Biochemist: The target is an acyl carrier protein from Burkholderiales: MTTTFERIVSMLVKDYQLNADALTPDSALDELGIDSLGVAELMFNVEDEFKITLPPEAARLATVGDVVHYIDGLVAAQHGVPVPGGLIKAPLSPAA

The starting design is a 64-residue minibinder: PSEWMRFFYALARKLIPQGPRRIEFFKSQFQARLSEAESDQAKREKRTAIAVLEQNLADLYAAQ

The predicted pose of the binder on its target:
Amino acid sequence: MTTTFERIVSMLVKDYQLNADALTPDSALDELGIDSLGVAELMFNVEDEFKITLPPEAARLATVGDVVHYIDGLVAAQHGVPVPGGLIKAPLSPAA
Amino acid sequence: PSEWMRFFYALARKLIPQGPRRIEFFKSQFQARLSEAESDQAKREKRTAIAVLEQNLADLYAAQ
Repeated sequence: MTTTFERIVSMLVKDYQLNADALTPDSALDELGIDSLGVAELMFNVEDEFKITLPPEAARLATVGDVVHYIDGLVAAQHGVPVPGGLIKAPLSPAA
Repeated sequence: PSEWMRFFYALARKLIPQGPRRIEFFKSQFQARLSEAESDQAKREKRTAIAVLEQNLADLYAAQ
């Protein structure tokens, strides 16, 4: 079972020639050489990988962990409850 | 043209045929960071990128 983090790491290794060993949730994207242009490219690759649709409003994404959380939220909204290992924040709509 | 602008144009050329949704997201990345731009050059490049993408969006929406 592959977590969202592991899938993102695989994409970063493959598409950005980064070392998997150097990537943690605290890794800052700008320290990895990924600026706003690279973030945009990453997010389009994420759409293809996770079969999701990105909203028009950009999220602030500083670290690899921020990317993972952003994706988990979109997957949950578009495909249901995400795989355990990310934040599970289903809308809890209590009966009023 | 800077290396950043050349990379931007290369990516934009790839994304524009894919439809307005991806162009909207691409634009939003620069808009969200425009207030945080570190240098005048970086701000100007992001504004230019936004303007290019807005023109392409207008053209695509008109063609729908």

Where does it sit?

Structural biologist: Its first two helices cover a hydrophobic patch formed by the target's Leu37, Ala40, Met43, Phe44 and Leu54, bordered by acidic Asp35, Glu41, Glu47 and Asp48 and the loop around Pro56. All structures and outcomes here are predicted, with no binding measured. Each variant is built on the best design so far, the incumbent, and compared with it.

Biochemist: What happens on swapping the binder's arginine 21 to methionine?

Structural biologist: Arg21, in helix 2, forms a salt bridge with target Glu47 and rests against Thr53. The swap is predicted to be damaging. No reliable placement emerges, so blaming the lost charge pair is only an inference.

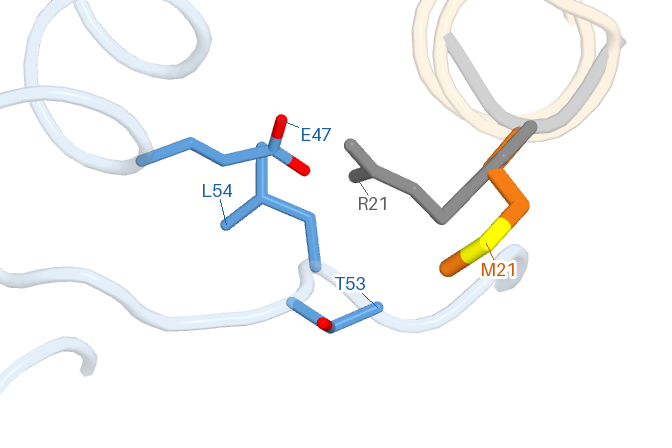
Arginine 21 to methionine, overlaid on the earlier pose, with the old side chain gray, the new one orange and target Glu47, Thr53 and Leu54 blue. In every panel, a dashed line is a polar contact in that particular model; the text goes by what most predictions agree on, which may be fewer bonds.

Biochemist: And arginine 21 to leucine with phenylalanine 25 to asparagine?

Structural biologist: Phe25, a turn along from Arg21, lies against target Met43, Phe44 and Leu54. This pair is predicted to be damaging. The binder's position becomes uncertain, perhaps because both a charge and a hydrophobic ring are gone.

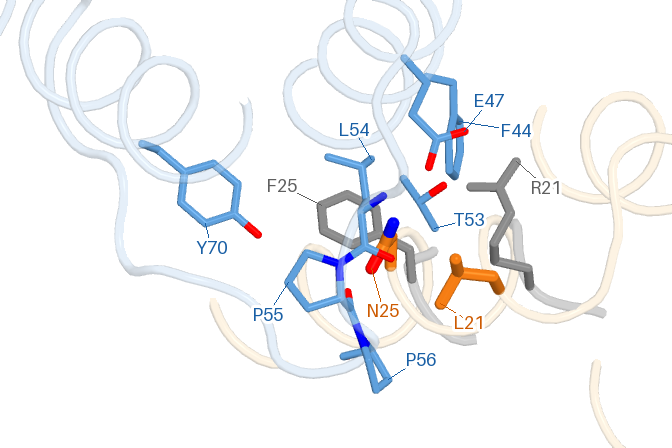
Arginine 21 to leucine and phenylalanine 25 to asparagine, overlaid on the earlier pose near target Phe44, Glu47 and Leu54.

Biochemist: What about phenylalanine 25 to tryptophan with phenylalanine 26 to leucine?

Structural biologist: Both rings cover the hydrophobic patch, Phe26 touching target Leu37, Ala40 and Phe44. Changing them together is predicted to be damaging. There is no dependable pose to show which swap is responsible.

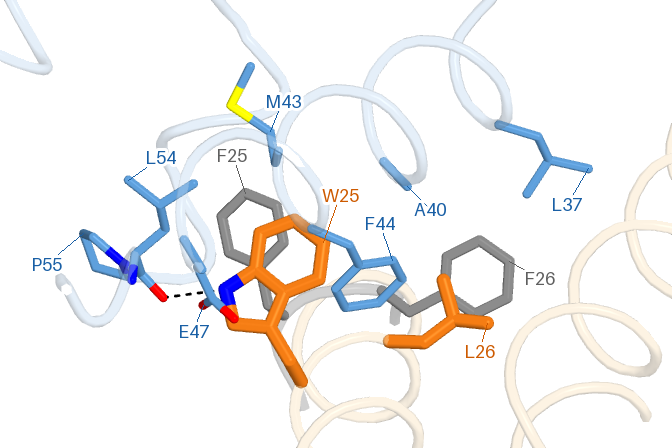
Phenylalanine 25 to tryptophan and phenylalanine 26 to leucine, near target Leu37, Ala40, Met43 and Phe44.

Biochemist: Phenylalanine 25 to lysine with serine 28 to tryptophan?

Structural biologist: Beside Phe25's hydrophobic contacts, Ser28 hydrogen-bonds to the backbone of target Pro56. The variant is predicted to be damaging and docks unconvincingly. A buried charge or crowding at the loop could explain that.

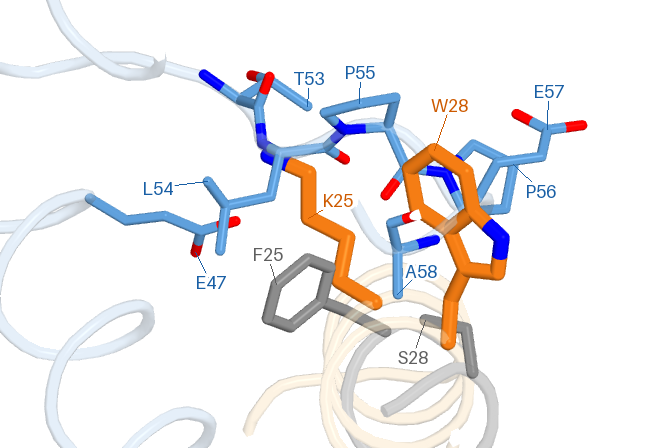
Phenylalanine 25 to lysine and serine 28 to tryptophan, overlaid on the earlier pose near target Leu54 and Pro56.

Biochemist: And phenylalanine 25 to tryptophan alone?

Structural biologist: Replacing just that ring, which meets target Met43, Phe44 and Leu54, is predicted to be strongly advantageous, and this becomes the incumbent. Trp25 keeps those partners, reaches Ala40 and hydrogen-bonds to the backbone of Pro55. The larger indole probably fills the patch better while offering an NH that phenylalanine lacks. Binder Lys14 also gains a salt bridge with target Glu41. By comparison, Leu26 appears to be the liability in the earlier pair.

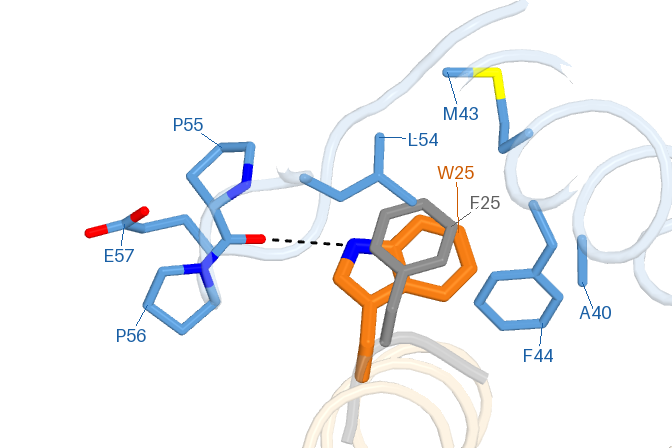
Phenylalanine 25 to tryptophan, with target Ala40, Met43, Phe44, Leu54 and Pro55.

Biochemist: How does tryptophan 4 to aspartate fare?

Structural biologist: Trp4, in helix 1, leans on target Leu37. The swap is predicted to be damaging. Asp4 gives up that packing and sits near target Asp35, where the like charges probably repel.

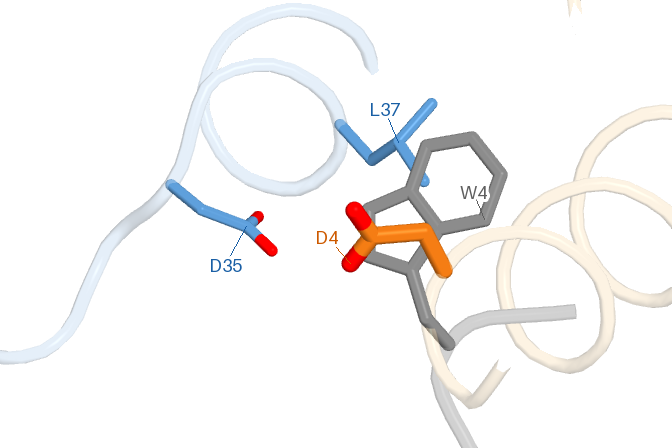
Tryptophan 4 to aspartate, beside target Asp35 and Leu37.

Biochemist: Phenylalanine 7 to tryptophan with arginine 22 to lysine?

Structural biologist: Phe7, in helix 1, contacts target Leu37, Gly38 and Glu41. Arg22, in helix 2, forms salt bridges with target Glu47 and Asp48, lies against Phe44 and hydrogen-bonds to its backbone. The combination is predicted to be severely damaging. Trp7 now meets target Pro56 and Lys22 pairs with Glu41, while binder Phe8 and Phe30 leave Leu37. The whole binder seems to shift, though neither swap can be singled out.

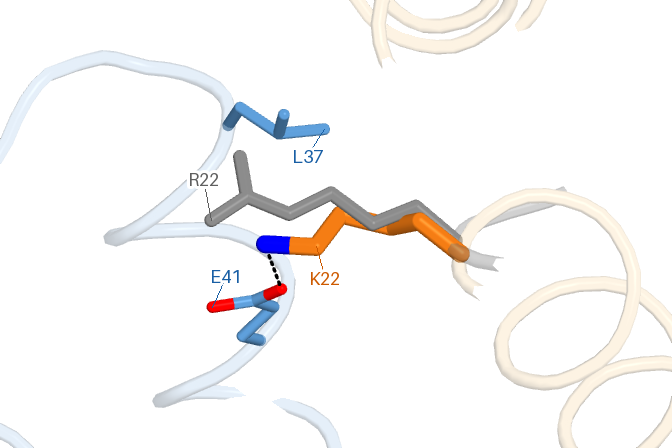
Arginine 22 to lysine, with the old binder overlaid on the new pose near target Leu37 and Glu41.

Biochemist: What of phenylalanine 7 to arginine with phenylalanine 26 to leucine?

Structural biologist: Phe7 has the contacts just described, and Phe26 touches target Leu37 and Ala40. This pair is predicted to be advantageous, and both swaps carry forward. Arg7 still packs against target Leu37 and adds a salt bridge with Asp35, whereas Leu26 only grazes Ala40. Arginine plausibly suits this edge by combining a long aliphatic stem with a charged tip. Given Leu26's earlier showing, its effect may depend on context.

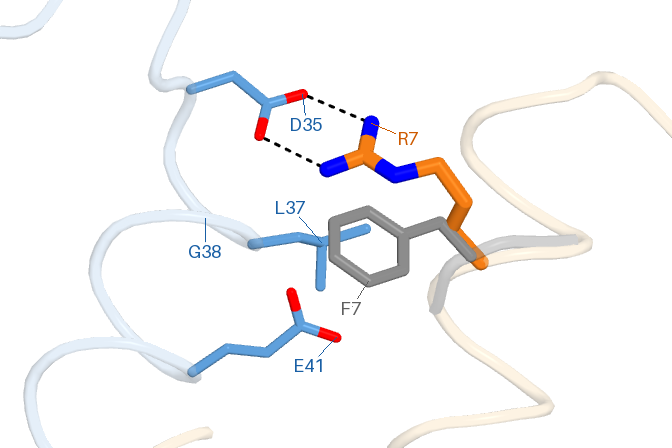
Phenylalanine 7 to arginine, with target Asp35, Leu37, Gly38 and Glu41.

Biochemist: Tryptophan 4 to methionine?

Structural biologist: Trp4 still rests on target Leu37, and replacing it is predicted to be damaging. Met4 touches the same residue, so the contacts alone do not explain the difference.

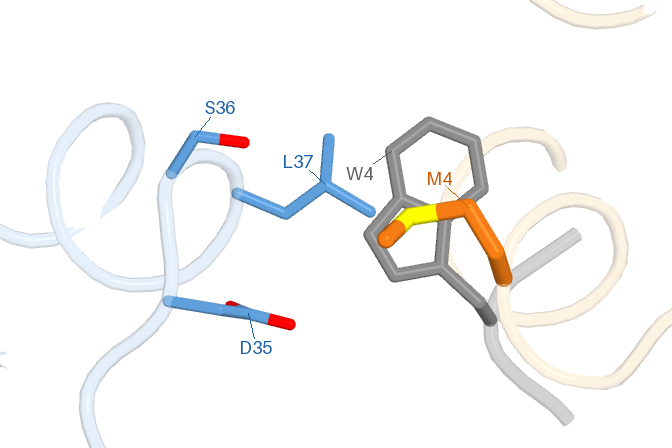
Tryptophan 4 to methionine, near target Asp35, Ser36 and Leu37.

Biochemist: And tryptophan 4 to tyrosine with tryptophan 25 to phenylalanine?

Structural biologist: Trp4 covers target Leu37, while Trp25 spans the central patch and bonds to Pro55. The variant is predicted to be damaging. Tyr4 contacts target Asp35 and Leu37 and hydrogen-bonds to Ser36, but Phe25 loses Ala40, Met43 and Pro55. Binder Arg33 also loses its hydrogen bond to the backbone of target Ala59. The smaller ring at 25 is the likelier cause, given the single swap there.

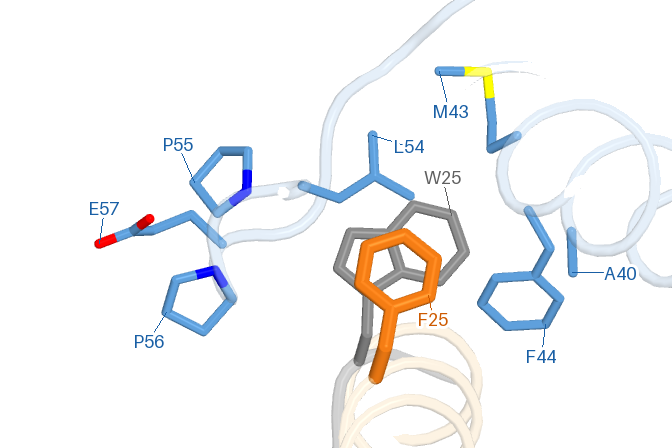
Tryptophan 25 to phenylalanine, with target Ala40, Met43, Phe44, Leu54 and Pro55.

Biochemist: Alanine 32 to isoleucine with tyrosine 61 to arginine?

Structural biologist: Ala32, in helix 2, brushes target Ala58, and Tyr61, in helix 3, has no lasting target contact. Together the swaps are predicted to be damaging. Ile32 packs against target Ala58 and Ala59, while Arg61 finds no steady partner. Binder Ser28 and Arg33 lose their hydrogen bonds to the loop backbone, which may outweigh new contacts from Trp4 to target Asp35 and Arg33 to target Ser36.

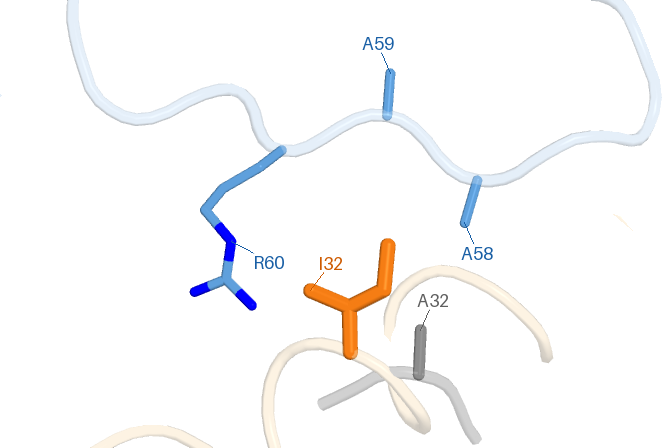
Alanine 32 to isoleucine, beside target Ala58, Ala59 and Arg60.

Biochemist: What does glutamine 29 to valine do?

Structural biologist: Gln29 extends from helix 2 to target Ala58. The swap is predicted to be damaging. Val29 makes no steady contact, probably being too short. Binder Trp4 gains a hydrogen bond to target Asp35, but Arg33 loses its bond to Ala59.

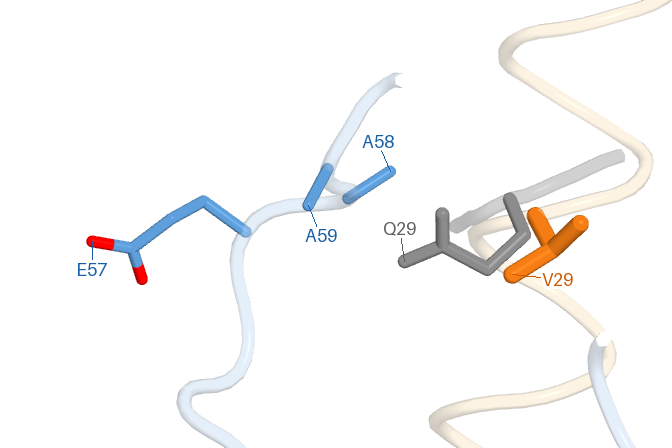
Glutamine 29 to valine, near target Glu57, Ala58 and Ala59.

Biochemist: And arginine 22 to leucine?

Structural biologist: Arg22 engages target Phe44, Glu47 and Asp48, and this single swap is predicted to be severely damaging. Leu22 still touches Phe44, but the salt bridges and backbone hydrogen bond vanish. Packing alone is apparently insufficient beside these acids.

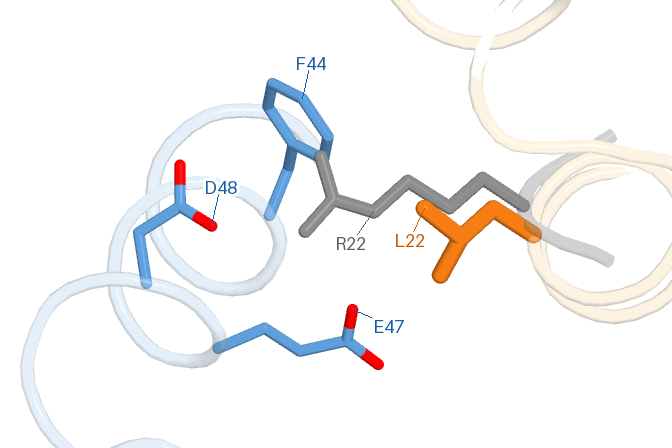
Arginine 22 to leucine, with target Phe44, Glu47 and Asp48.

Biochemist: Arginine 22 to valine with arginine 33 to methionine?

Structural biologist: Arg22 holds that same acidic pair, and Arg33, farther along helix 2, bonds to the backbone of target Ala59. The variant is predicted to be severely damaging. Val22 keeps only target Phe44, and Met33 settles against Ser36. Losing Arg22's polar contacts could well suffice to explain it.

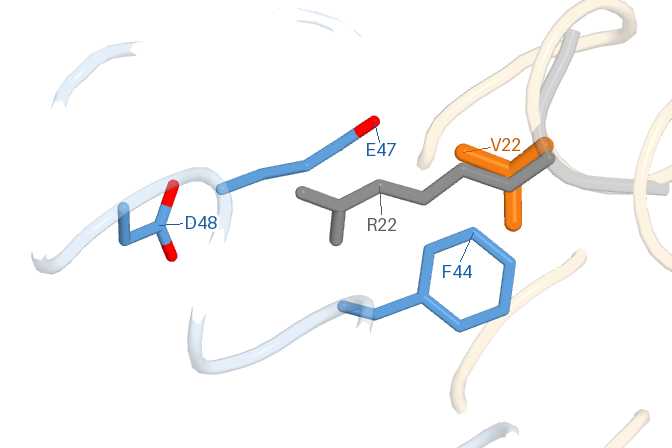
Arginine 22 to valine, with target Phe44, Glu47 and Asp48.

Biochemist: How about glutamine 29 to asparagine with arginine 33 to asparagine?

Structural biologist: These residues reach the target loop at Ala58 and Ala59, respectively. Shortening both is predicted to be damaging. Asn29 only skims target Ser36 and Asn33 has no stable partner. Releasing the loop probably costs more than binder Trp4 recovers by bonding to target Asp35.

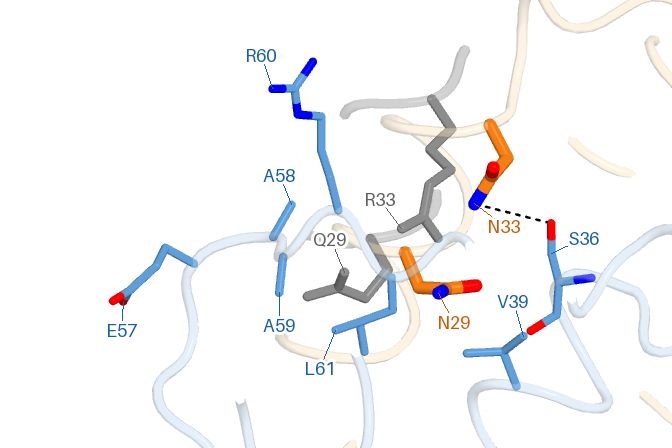
Glutamine 29 to asparagine and arginine 33 to asparagine, near target Ser36, Ala58 and Ala59.

Biochemist: Phenylalanine 8 to methionine with leucine 15 to isoleucine?

Structural biologist: Both sit in helix 1, Phe8 against target Leu37 and Leu15 against Phe44. The pair is predicted to be damaging. The new side chains keep those partners, although binder Arg33 loses its bond to target Ala59. The contacts offer no clear explanation.

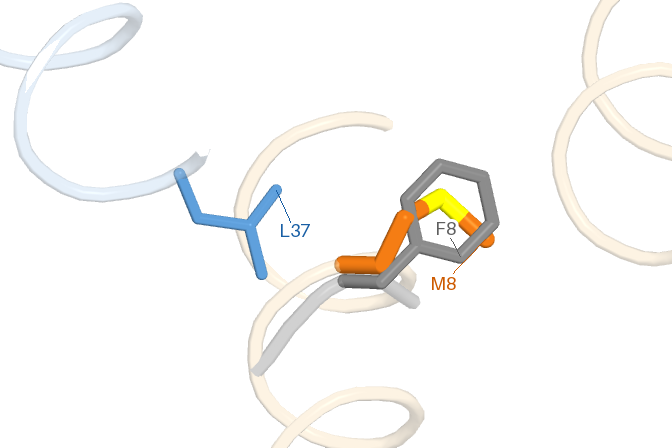
Phenylalanine 8 to methionine, beside target Leu37.

Biochemist: And lysine 46 to tyrosine?

Structural biologist: Lys46, in helix 3, scarcely reaches target Ser36. The swap is predicted to be advantageous and joins the incumbent. Tyr46 both packs against Ser36 and hydrogen-bonds to it, and binder Trp4 bonds to it too. A ring tipped with a hydroxyl seems to suit this small polar residue. Arg33's bond to target Ala59 disappears here as well, so it appears dispensable.

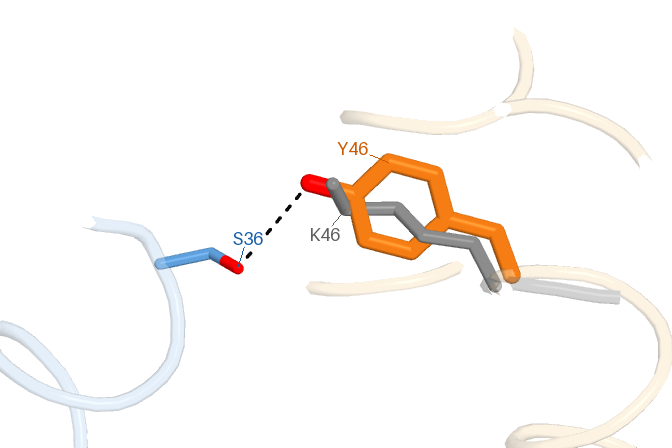
Lysine 46 to tyrosine, beside target Ser36.

Biochemist: Glutamate 24 to isoleucine with arginine 33 to asparagine?

Structural biologist: Glu24, in helix 2, has no steady target contact, and Arg33 now lies against target Ser36. This variant is predicted to be advantageous and becomes the incumbent. Ile24 packs against target Pro56 and binder Ser28 gains contact with Ala58, while Asn33 merely brushes Ser36 and binder Phe30 leaves Leu37. Covering the proline and removing a negative charge near an acidic target may both help, but neither swap is seen alone.

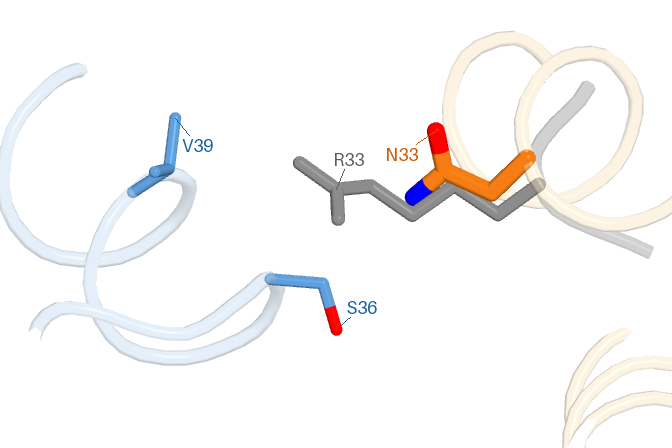
Arginine 33 to asparagine, near target Ser36 and Val39.

Biochemist: What about arginine 7 to histidine with arginine 22 to valine?

Structural biologist: Arg7 pairs with target Asp35, and Arg22 with Glu47 and Asp48. Replacing both is predicted to be severely damaging. His7 retains target Leu37 and Val22 retains Phe44, and binder Phe30 returns to Leu37. The missing salt bridges and backbone bond to Phe44 probably dominate, in line with the other swaps at 22.

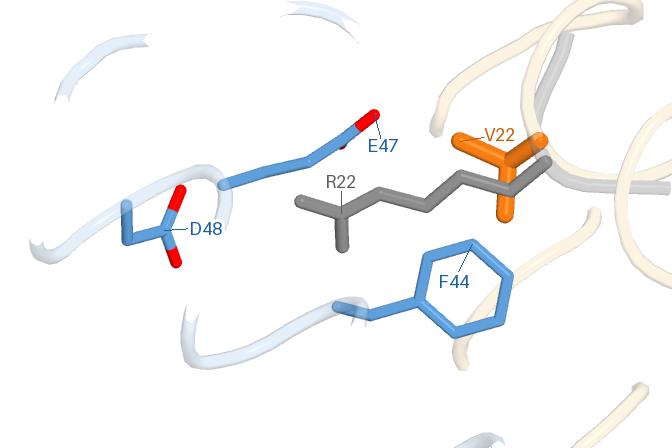
Arginine 22 to valine, beside target Phe44, Glu47 and Asp48.

Biochemist: Which design comes out best overall?

Structural biologist: The one carrying Arg7, Ile24, Trp25, Leu26, Asn33 and Tyr46. That set is predicted to be strongly advantageous over the start, with a confidently modelled interface. Its sequence is: PSEWMRRFYALARKLIPQGPRRIIWLKSQFQANLSEAESDQAKREYRTAIAVLEQNLADLYAAQ

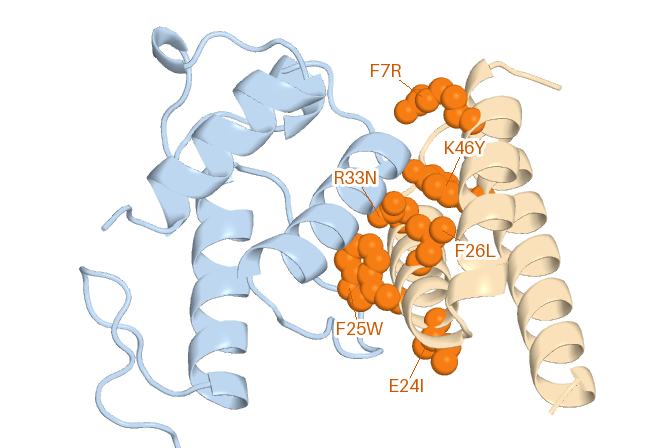
The whole final complex, with the target pale blue, the binder pale orange and side chains that differ from the start as orange spheres.

Biochemist: So what does this target want from a binder?

Structural biologist: The predictions favor a hydrophobic center with positive charges at its acidic borders. The clearest preferences are tryptophan at binder position 25, over target Ala40, Met43, Phe44 and Leu54, and arginine at 22, facing Glu47 and Asp48. Single swaps also support Trp4 on target Leu37, Arg21 near Thr53, Gln29 reaching the loop and Tyr46 at Ser36. Evidence for Arg7 by target Asp35, Phe8 on Leu37, Leu15 on Phe44, and Ile24 and Ser28 at Pro56 comes only from paired swaps.

They disfavor replacing Arg22, shrinking the ring at 25, putting an acid beside target Asp35, or shortening Gln29 so that it no longer reaches the loop.